Scientist: How does the starting design, a nanobody, sit on this LysR family transcriptional regulator from Pseudomonas aeruginosa?

Target: MKTLGFSDDFDLYISVALTGSFSETGRVFEMPASSVMRRINNLEEKLETRLINRSTKKLVLTETGALFLKHARKISENINQARNEIKEHTSSAVGINLANK

Starting design: QVQLVESGGGSVQPGESLRLSCQASGRDFVLYEIAWYRQAPGKQRELVARIDIFGSTNYGDSAWGRFTISRDNTRNTVYLQMTSLNVEDTAVYYCNGKMYLQPPGKEGESYWGRGTQVTVSS

Predicted complex (target, then binder):
């Protein structure tokens, strides 16, 4: 099954939301600011709503943009939790790097 | 790339408080998850507290209820407020920064400060 097609765009969105900058996000992900902007535009088209208000010098989230970021946060937390649980399982299984508490 | 400098360590008596600071230099501090670790002589380095890019916090068992981690993105600084210190809190405290989002070529990168000594003795 194809994904919704926004896994990588998800990370770009979080970075744009937190940095307030297409160009700063572009530097972090090593791509042109125009490419970042295009991917965010595509995400907004797929969702049929604006997530970011571009009318000021600093980018500001719309209400739907804040809602989307709230869900993005939950997804990111779940991914990190899954990674940590796998690392803890692997560390316990082999006994290397185990922090006894 | 980020560079981290810890400060605020010192010698105190049991029951007293200290506030440690981790000052970051470089761009994109807002995208870094920051953690405090500590290492006592002869022991393994252990997590004390962690704060992610959304401000969510996580505490190690030894710190829970006594320590508070916070961040100030305008000052590129993370703080560890330590209260009710006891002799077992004596250690070198290290700040660690890790890029929360893992763009291509930056996976697994983390950065360590040089540490600051905290000594609790009567």
């Amino acid at each position: 099954m194809k994904t919704l097609g926004f896994s990588d765009d998800f990370d770009l969105y979080i970075s744009v939301a937190l940095t307030g900058s297409f160009s700063e996000t572009g530097r972090v992900f090593e791509m042109p600011a125009s490419s970042v902007m295009r991917r965010i535009n595509n995400l907004e088209e797929k969702l049929e709503t604006r997530l970011i208000n571009r009318s000021t010098k600093k980018l500001v989230l719309t209400e739907t943009g804040a809602l989307f970021l709230k869900h993005a946060r939950k997804i990111s937390e779940n991914i990190n939790q899954a990674r940590n649980e796998i690392k803890e399982h692997t560390s316990s299984a082999v006994g290397i790097n185990l922090a006894n508490k | 790339q980020v560079q981290l400098v810890e400060s605020g360590g010192g010698s105190v008596q049991p029951g007293e408080s200290l506030r440690l600071s981790c000052q970051a230099s470089g761009r994109d501090f807002v995208l870094y998850e920051i953690a405090w670790y500590r290492q006592a002589p002869g022991k393994q380095r252990e997590l004390v507290a962690r704060i992610d890019i959304f401000g969510s916090t996580n505490y190690g068992d030894s710190a829970w209820g006594r320590f508070t981690i916070s961040r100030d993105n305008t000052r590129n600084t993370v703080y560890l407020q330590m209260t009710s210190l006891n002799v077992e809190d004596t250690a070198v405290y290290y700040c660690n920064g890790k890029m929360y989002l893992q763009p291509p070529g930056k996976e697994g990168e983390s950065y360590w400060g040089r540490g600051t000594q905290v000594t609790v003795s009567s």

Colleague: Structures and binding outcomes here are all predictions, without measurements behind them. Numbering runs sequentially along each chain. The site is mostly helical. In CDR1, Arg27 forms a salt bridge with target Glu24, while Val30 and Leu31 cover target Leu18 and Thr19. CDR2's Phe54 rests against target Ile14 and Arg73. In CDR3, Tyr100 meets target Asn80, and Leu101 lies across target Asp11, Ile14, Ser15 and Phe29. This is our first baseline, meaning the best design so far.

Scientist: Does the variant with arginine 27 to glutamate and glutamine 102 to leucine show enhanced predicted affinity?

Colleague: No, greatly diminished, with no reliable pose. Glutamate probably repels target Glu24, arginine's former partner, but CDR3's Gln102, which grazed target Arg83, changes too.

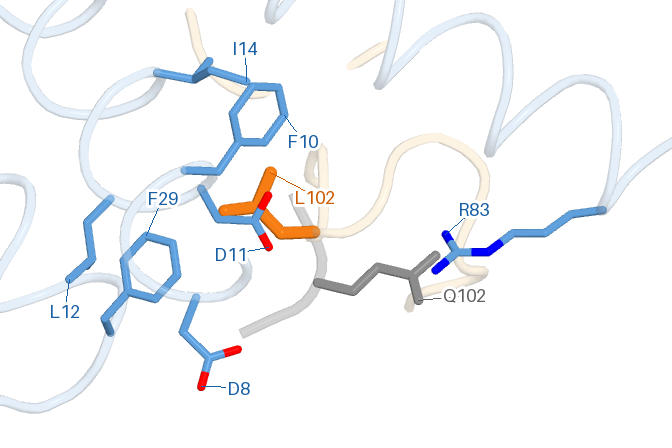
Glutamine 102 to leucine, overlaid on the earlier pose near target Asp11 and Arg83, with the old side chain gray, the new orange and the target blue. Dashes in these pictures mark polar contacts in a single prediction; a bond that most other predictions lack is treated as absent in the text.

Scientist: With glutamine 102 to asparagine and proline 103 to valine, would the modelled grip loosen?

Colleague: No, it would tighten, and both enter the baseline. The shorter Asn102 hydrogen-bonds to target Asp11, Asn80 and Arg83, and its backbone also bonds to Asp11. Val103 keeps proline's contact with target Phe29 and adds Val28. Either replacement could be responsible.

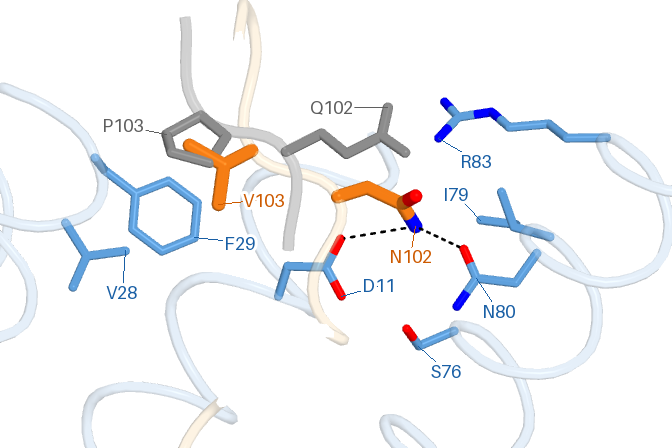
Glutamine 102 to asparagine and proline 103 to valine, near target Asp11, Val28, Phe29 and Asn80.

Scientist: Would predicted binding suffer with leucine 101 to asparagine and proline 104 to arginine?

Colleague: Yes, it would. Arg104 gains a salt bridge to target Glu30, but polar Asn101 abandons leucine's seat on target Asp11, Ile14 and Ser15, and neighboring Asn102 loses its Asp11 bonds. Those losses seem to outweigh the bridge.

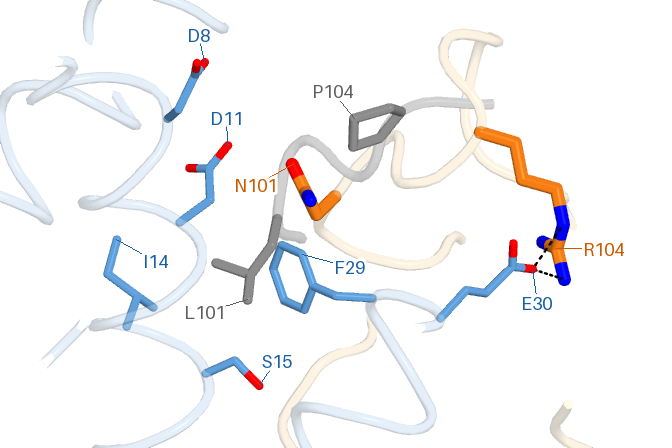
Leucine 101 to asparagine and proline 104 to arginine, near target Asp11, Ile14 and Glu30.

Scientist: True or false: methionine 99 to phenylalanine with tyrosine 100 to isoleucine would boost computed affinity.

Colleague: False; it stays level, so the baseline stands. Phe99 leans on target Val28, which methionine only brushed. Ile100 keeps the backbone hydrogen bond to target Asn80, which evidently needs no aromatic ring.

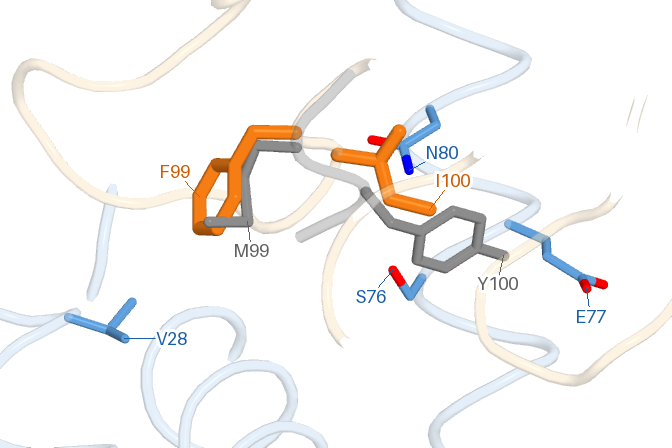
Methionine 99 to phenylalanine and tyrosine 100 to isoleucine, near target Val28 and Asn80.

Scientist: Does the leucine 31 to tyrosine variant retain less predicted affinity?

Colleague: No, about the same, and leucine stays. Tyrosine still covers target Leu18, Thr19 and Val28, and now hydrogen-bonds to Ser15. Binder Arg27 and Asp28 lose some packing, perhaps offsetting that.

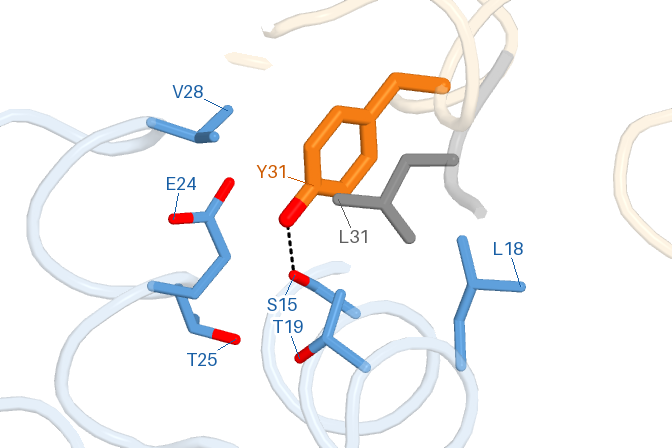
Leucine 31 to tyrosine, among target Ser15, Leu18, Thr19 and Val28.

Scientist: Do aspartate 52 to leucine and leucine 101 to isoleucine enhance modelled affinity?

Colleague: No, they diminish it. In CDR2, Leu52 removes a like charge near target Glu77 but gives up a salt bridge with target Arg73. Ile101, branched closer to the backbone, trades target Ser15 for Phe29. Either loss may matter.

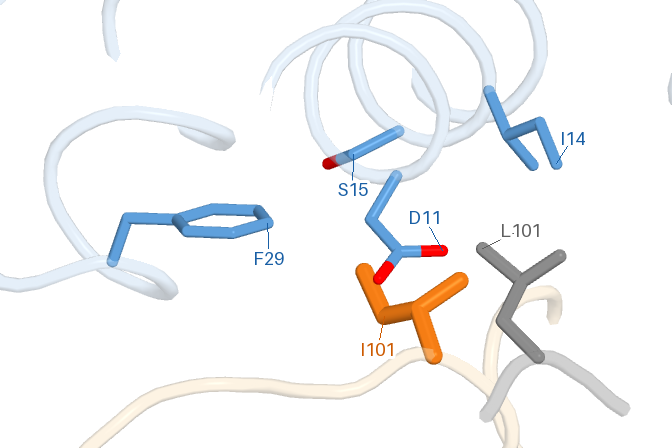
Leucine 101 to isoleucine, near target Asp11, Ile14, Ser15 and Phe29.

Scientist: Would tyrosine 100 to phenylalanine with asparagine 102 to arginine loosen the predicted grip?

Colleague: No, it stays about the same, and neither is kept. Phe100 retains the backbone bond and rests on target Ser76 and Glu77. Arg102 exchanges asparagine's side-chain hydrogen bonds for salt bridges to target Asp8 and Asp11, but approaches the positive target Arg83, plausibly an even trade.

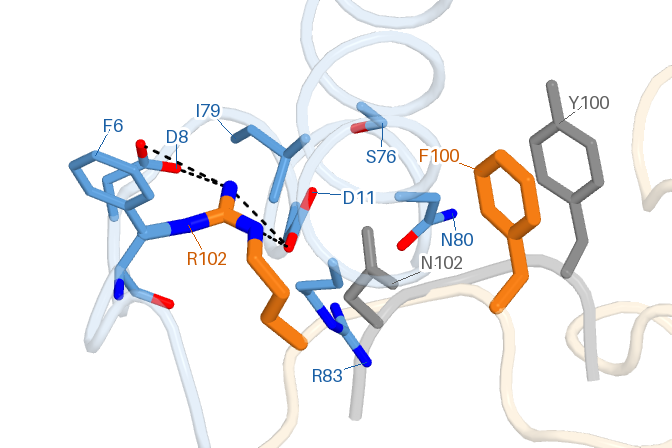
Tyrosine 100 to phenylalanine and asparagine 102 to arginine, near target Asp8, Asp11, Ser76 and Arg83.

Scientist: With valine 30 to phenylalanine and valine 103 to lysine, would computed binding suffer?

Colleague: Yes, severely. Lys103 keeps valine's contacts and adds a hydrogen bond to target Val28's backbone. However, Phe30 loses target Leu18, and binder Arg27, Asp28 and Leu31 all shed contacts. The ring may unsettle CDR1, though lysine could contribute.

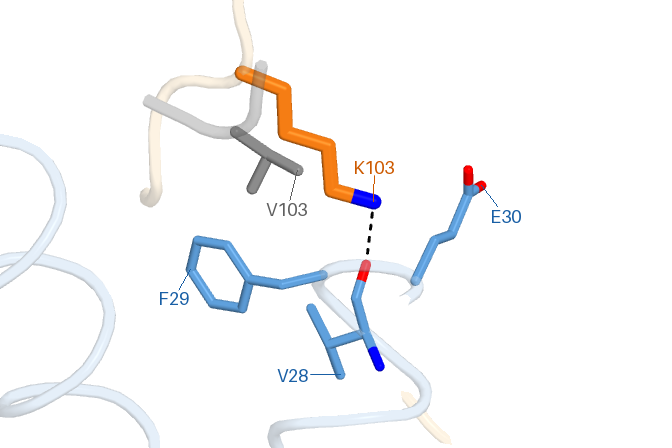
Valine 103 to lysine, near target Val28, Phe29 and Glu30.

Scientist: True or false: tyrosine 100 to glutamine with leucine 101 to serine would raise predicted affinity.

Colleague: False; it drops sharply, and no dependable pose emerges. Both replacements remove hydrophobic bulk from CDR3, and small, polar serine probably cannot cover target Ile14 as leucine does.

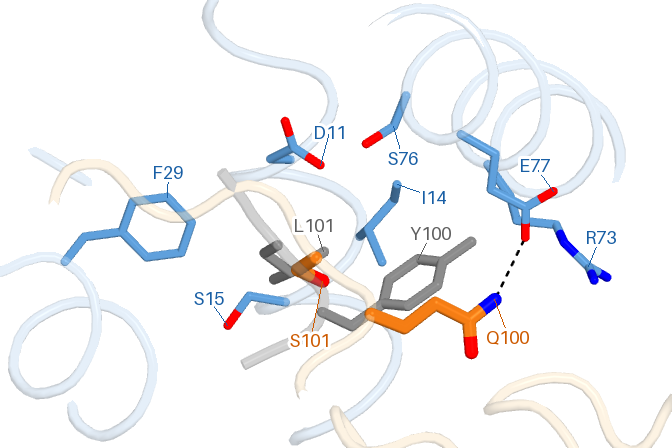
Tyrosine 100 to glutamine and leucine 101 to serine, with target Asp11, Ile14, Ser15 and Glu77.

Scientist: Does valine 103 to phenylalanine alone leave less modelled affinity?

Colleague: Yes, less. The ring touches target Phe29 but loses Val28, and binder Asn102 loses its side-chain bond to target Asp11. Extra bulk here apparently disturbs the neighbor.

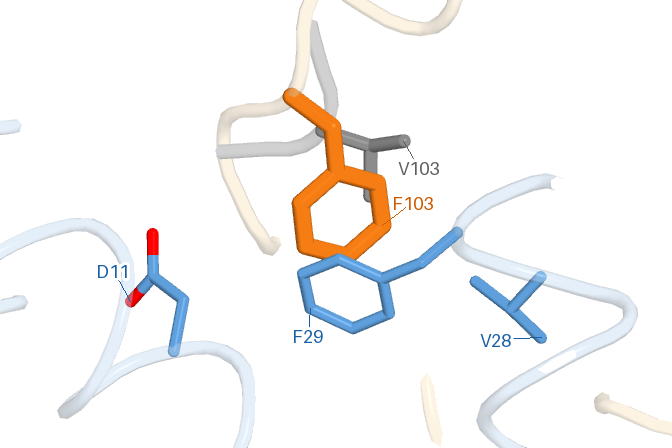
Valine 103 to phenylalanine, near target Asp11, Val28 and Phe29.

Scientist: Is predicted affinity enhanced by phenylalanine 54 to glutamine with asparagine 102 to glutamate?

Colleague: No, it is much diminished, and the pose is uncertain. Gln54 removes the ring lying against target Ile14 and Arg73, while Glu102 would bring negative charge toward target Asp11. Both are plausible causes.

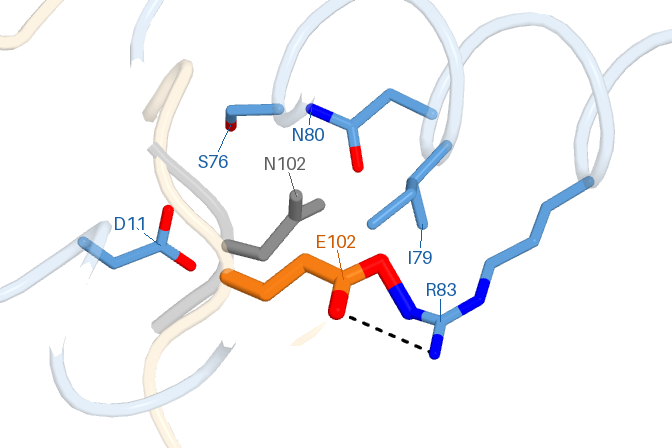
Asparagine 102 to glutamate, with target Asp11, Asn80 and Arg83.

Scientist: Would the leucine 31 to serine, asparagine 102 to tyrosine variant be expected to lose grip?

Colleague: Yes, its grip would loosen, and the pose moves. Ser31 only skims target Val28, giving up Ser15, Leu18 and Thr19. Tyr102 keeps the backbone bond to target Asp11 and leans on Arg83, but loses asparagine's side-chain bonds.

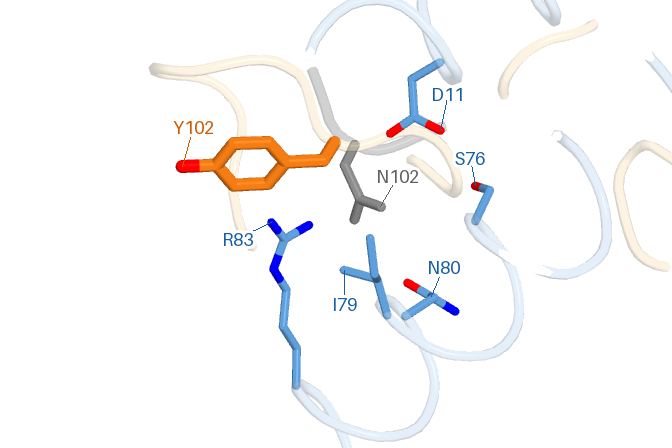
Asparagine 102 to tyrosine, near target Asp11, Asn80 and Arg83.

Scientist: Would lysine 98 to phenylalanine with asparagine 102 to arginine hurt predicted binding?

Colleague: No, it would improve, and both join the baseline. Arg102 forms a salt bridge with target Asp11, keeps the backbone bond and lies against target Ile79. In CDR3, Phe98 grazes target Asn80, where lysine had no lasting contact. Since Arg102 with Phe100 brought no gain, Phe98 may matter, but neither replacement is isolated.

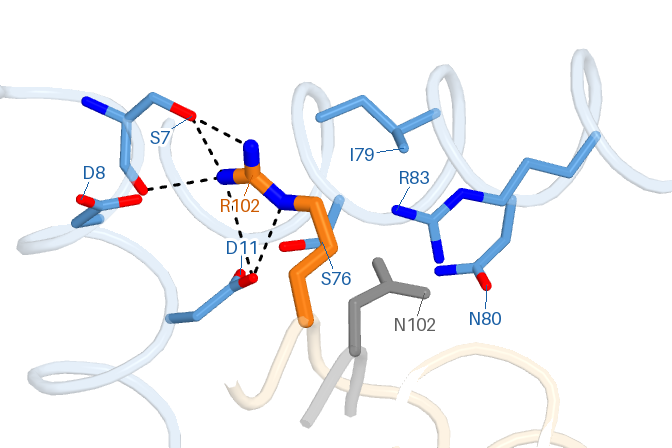
Asparagine 102 to arginine, near target Asp11, Ile79 and Arg83.

Scientist: True or false: aspartate 52 to asparagine would boost computed affinity.

Colleague: True, it goes up, and the baseline takes Asn52. Aspartate sat near the like-charged target Glu77. The similarly sized amide hydrogen-bonds to that glutamate, and binder Ser56 now does too. Turning repulsion into bonding likely explains the gain; leucine could only remove the charge.

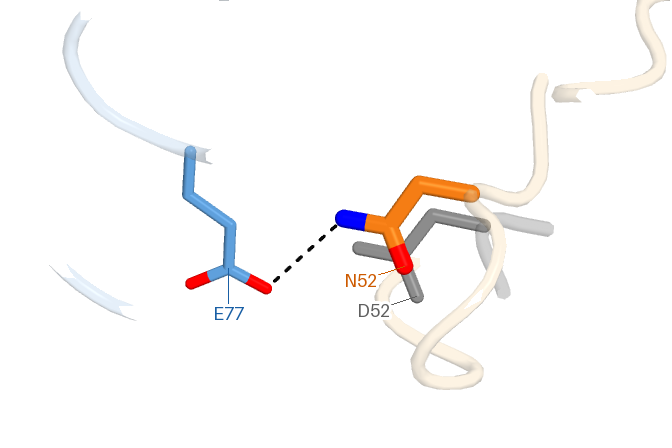
Aspartate 52 to asparagine, beside target Glu77.

Scientist: Does the methionine 99 to leucine, valine 103 to phenylalanine variant retain less predicted affinity?

Colleague: Yes, less. Leu99 brushes target Val28 as methionine did. Phe103 again loses Val28, and binder Tyr100 loses its hold on target Ser76, Glu77 and Asn80. The earlier single replacement points toward phenylalanine as the cause.

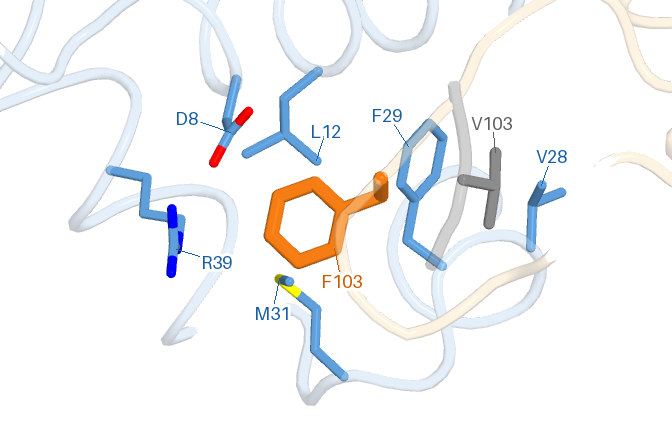
Valine 103 to phenylalanine, near target Val28 and Phe29.

Scientist: Do arginine 50 to histidine and serine 110 to valine enhance modelled affinity?

Colleague: No, it falls steeply and the pose shifts. CDR2's Arg50 only grazed target Asn84, and His50 has no stable contact; nor does CDR3's position 110, before or after. The contacts don't explain so large a loss.

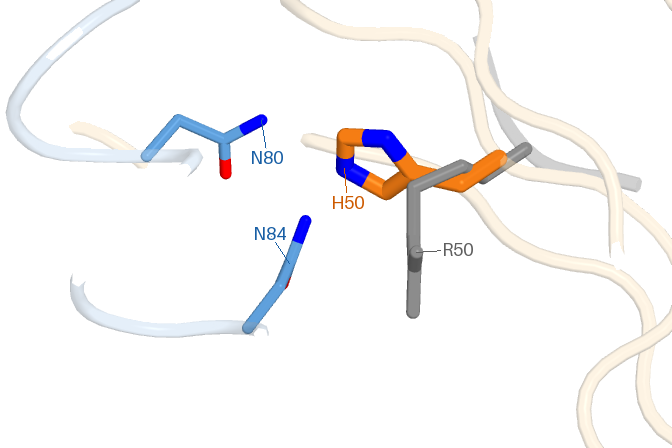
Arginine 50 to histidine, near target Asn80 and Asn84.

Scientist: Which design is best overall?

Colleague: The baseline carrying Asn52, Phe98, Arg102 and Val103. It is predicted to bind far better than the start, with a confidently modelled interface.

Final design: QVQLVESGGGSVQPGESLRLSCQASGRDFVLYEIAWYRQAPGKQRELVARINIFGSTNYGDSAWGRFTISRDNTRNTVYLQMTSLNVEDTAVYYCNGFMYLRVPGKEGESYWGRGTQVTVSS

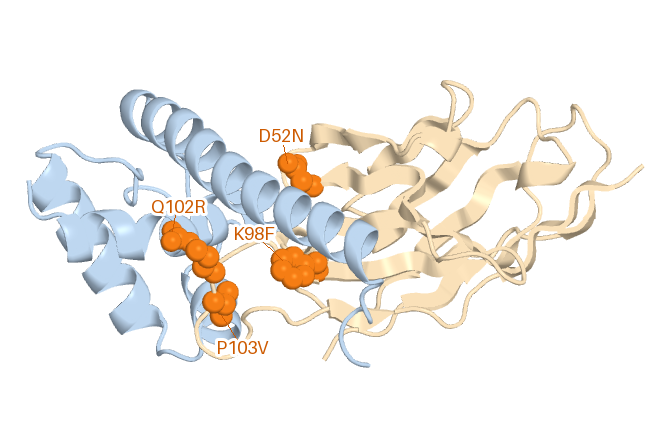
The final complex, with the target pale blue, the binder pale orange and side chains differing from the start as orange spheres.

Scientist: What does this target want from a binder?

Colleague: The predictions favor hydrophobic cover over target Ile14, Leu18, Val28 and Phe29, supplied by the binder's Val30, Leu31, Ile53, Phe54, Leu101 and compact Val103. Tyrosine is tolerated at 31. Position 100 bonds to target Asn80 through its backbone and accepts several bulky, hydrophobic side chains.

The target's acidic residues call for donors or positive charges: Arg27 for Glu24, Asn52 for Glu77, and asparagine or arginine at 102 for Asp11, with arginine faring best alongside Phe98.

The predictions most clearly argue against aspartate at 52 and phenylalanine at 103. From paired replacements, and so less certainly, they also discourage glutamate at 27 or 102, a ring at 30, small or polar substitutes for the hydrophobic residues at 31, 54 and 101, and assuming that positions with little contact, such as 50 and 110, are free to change.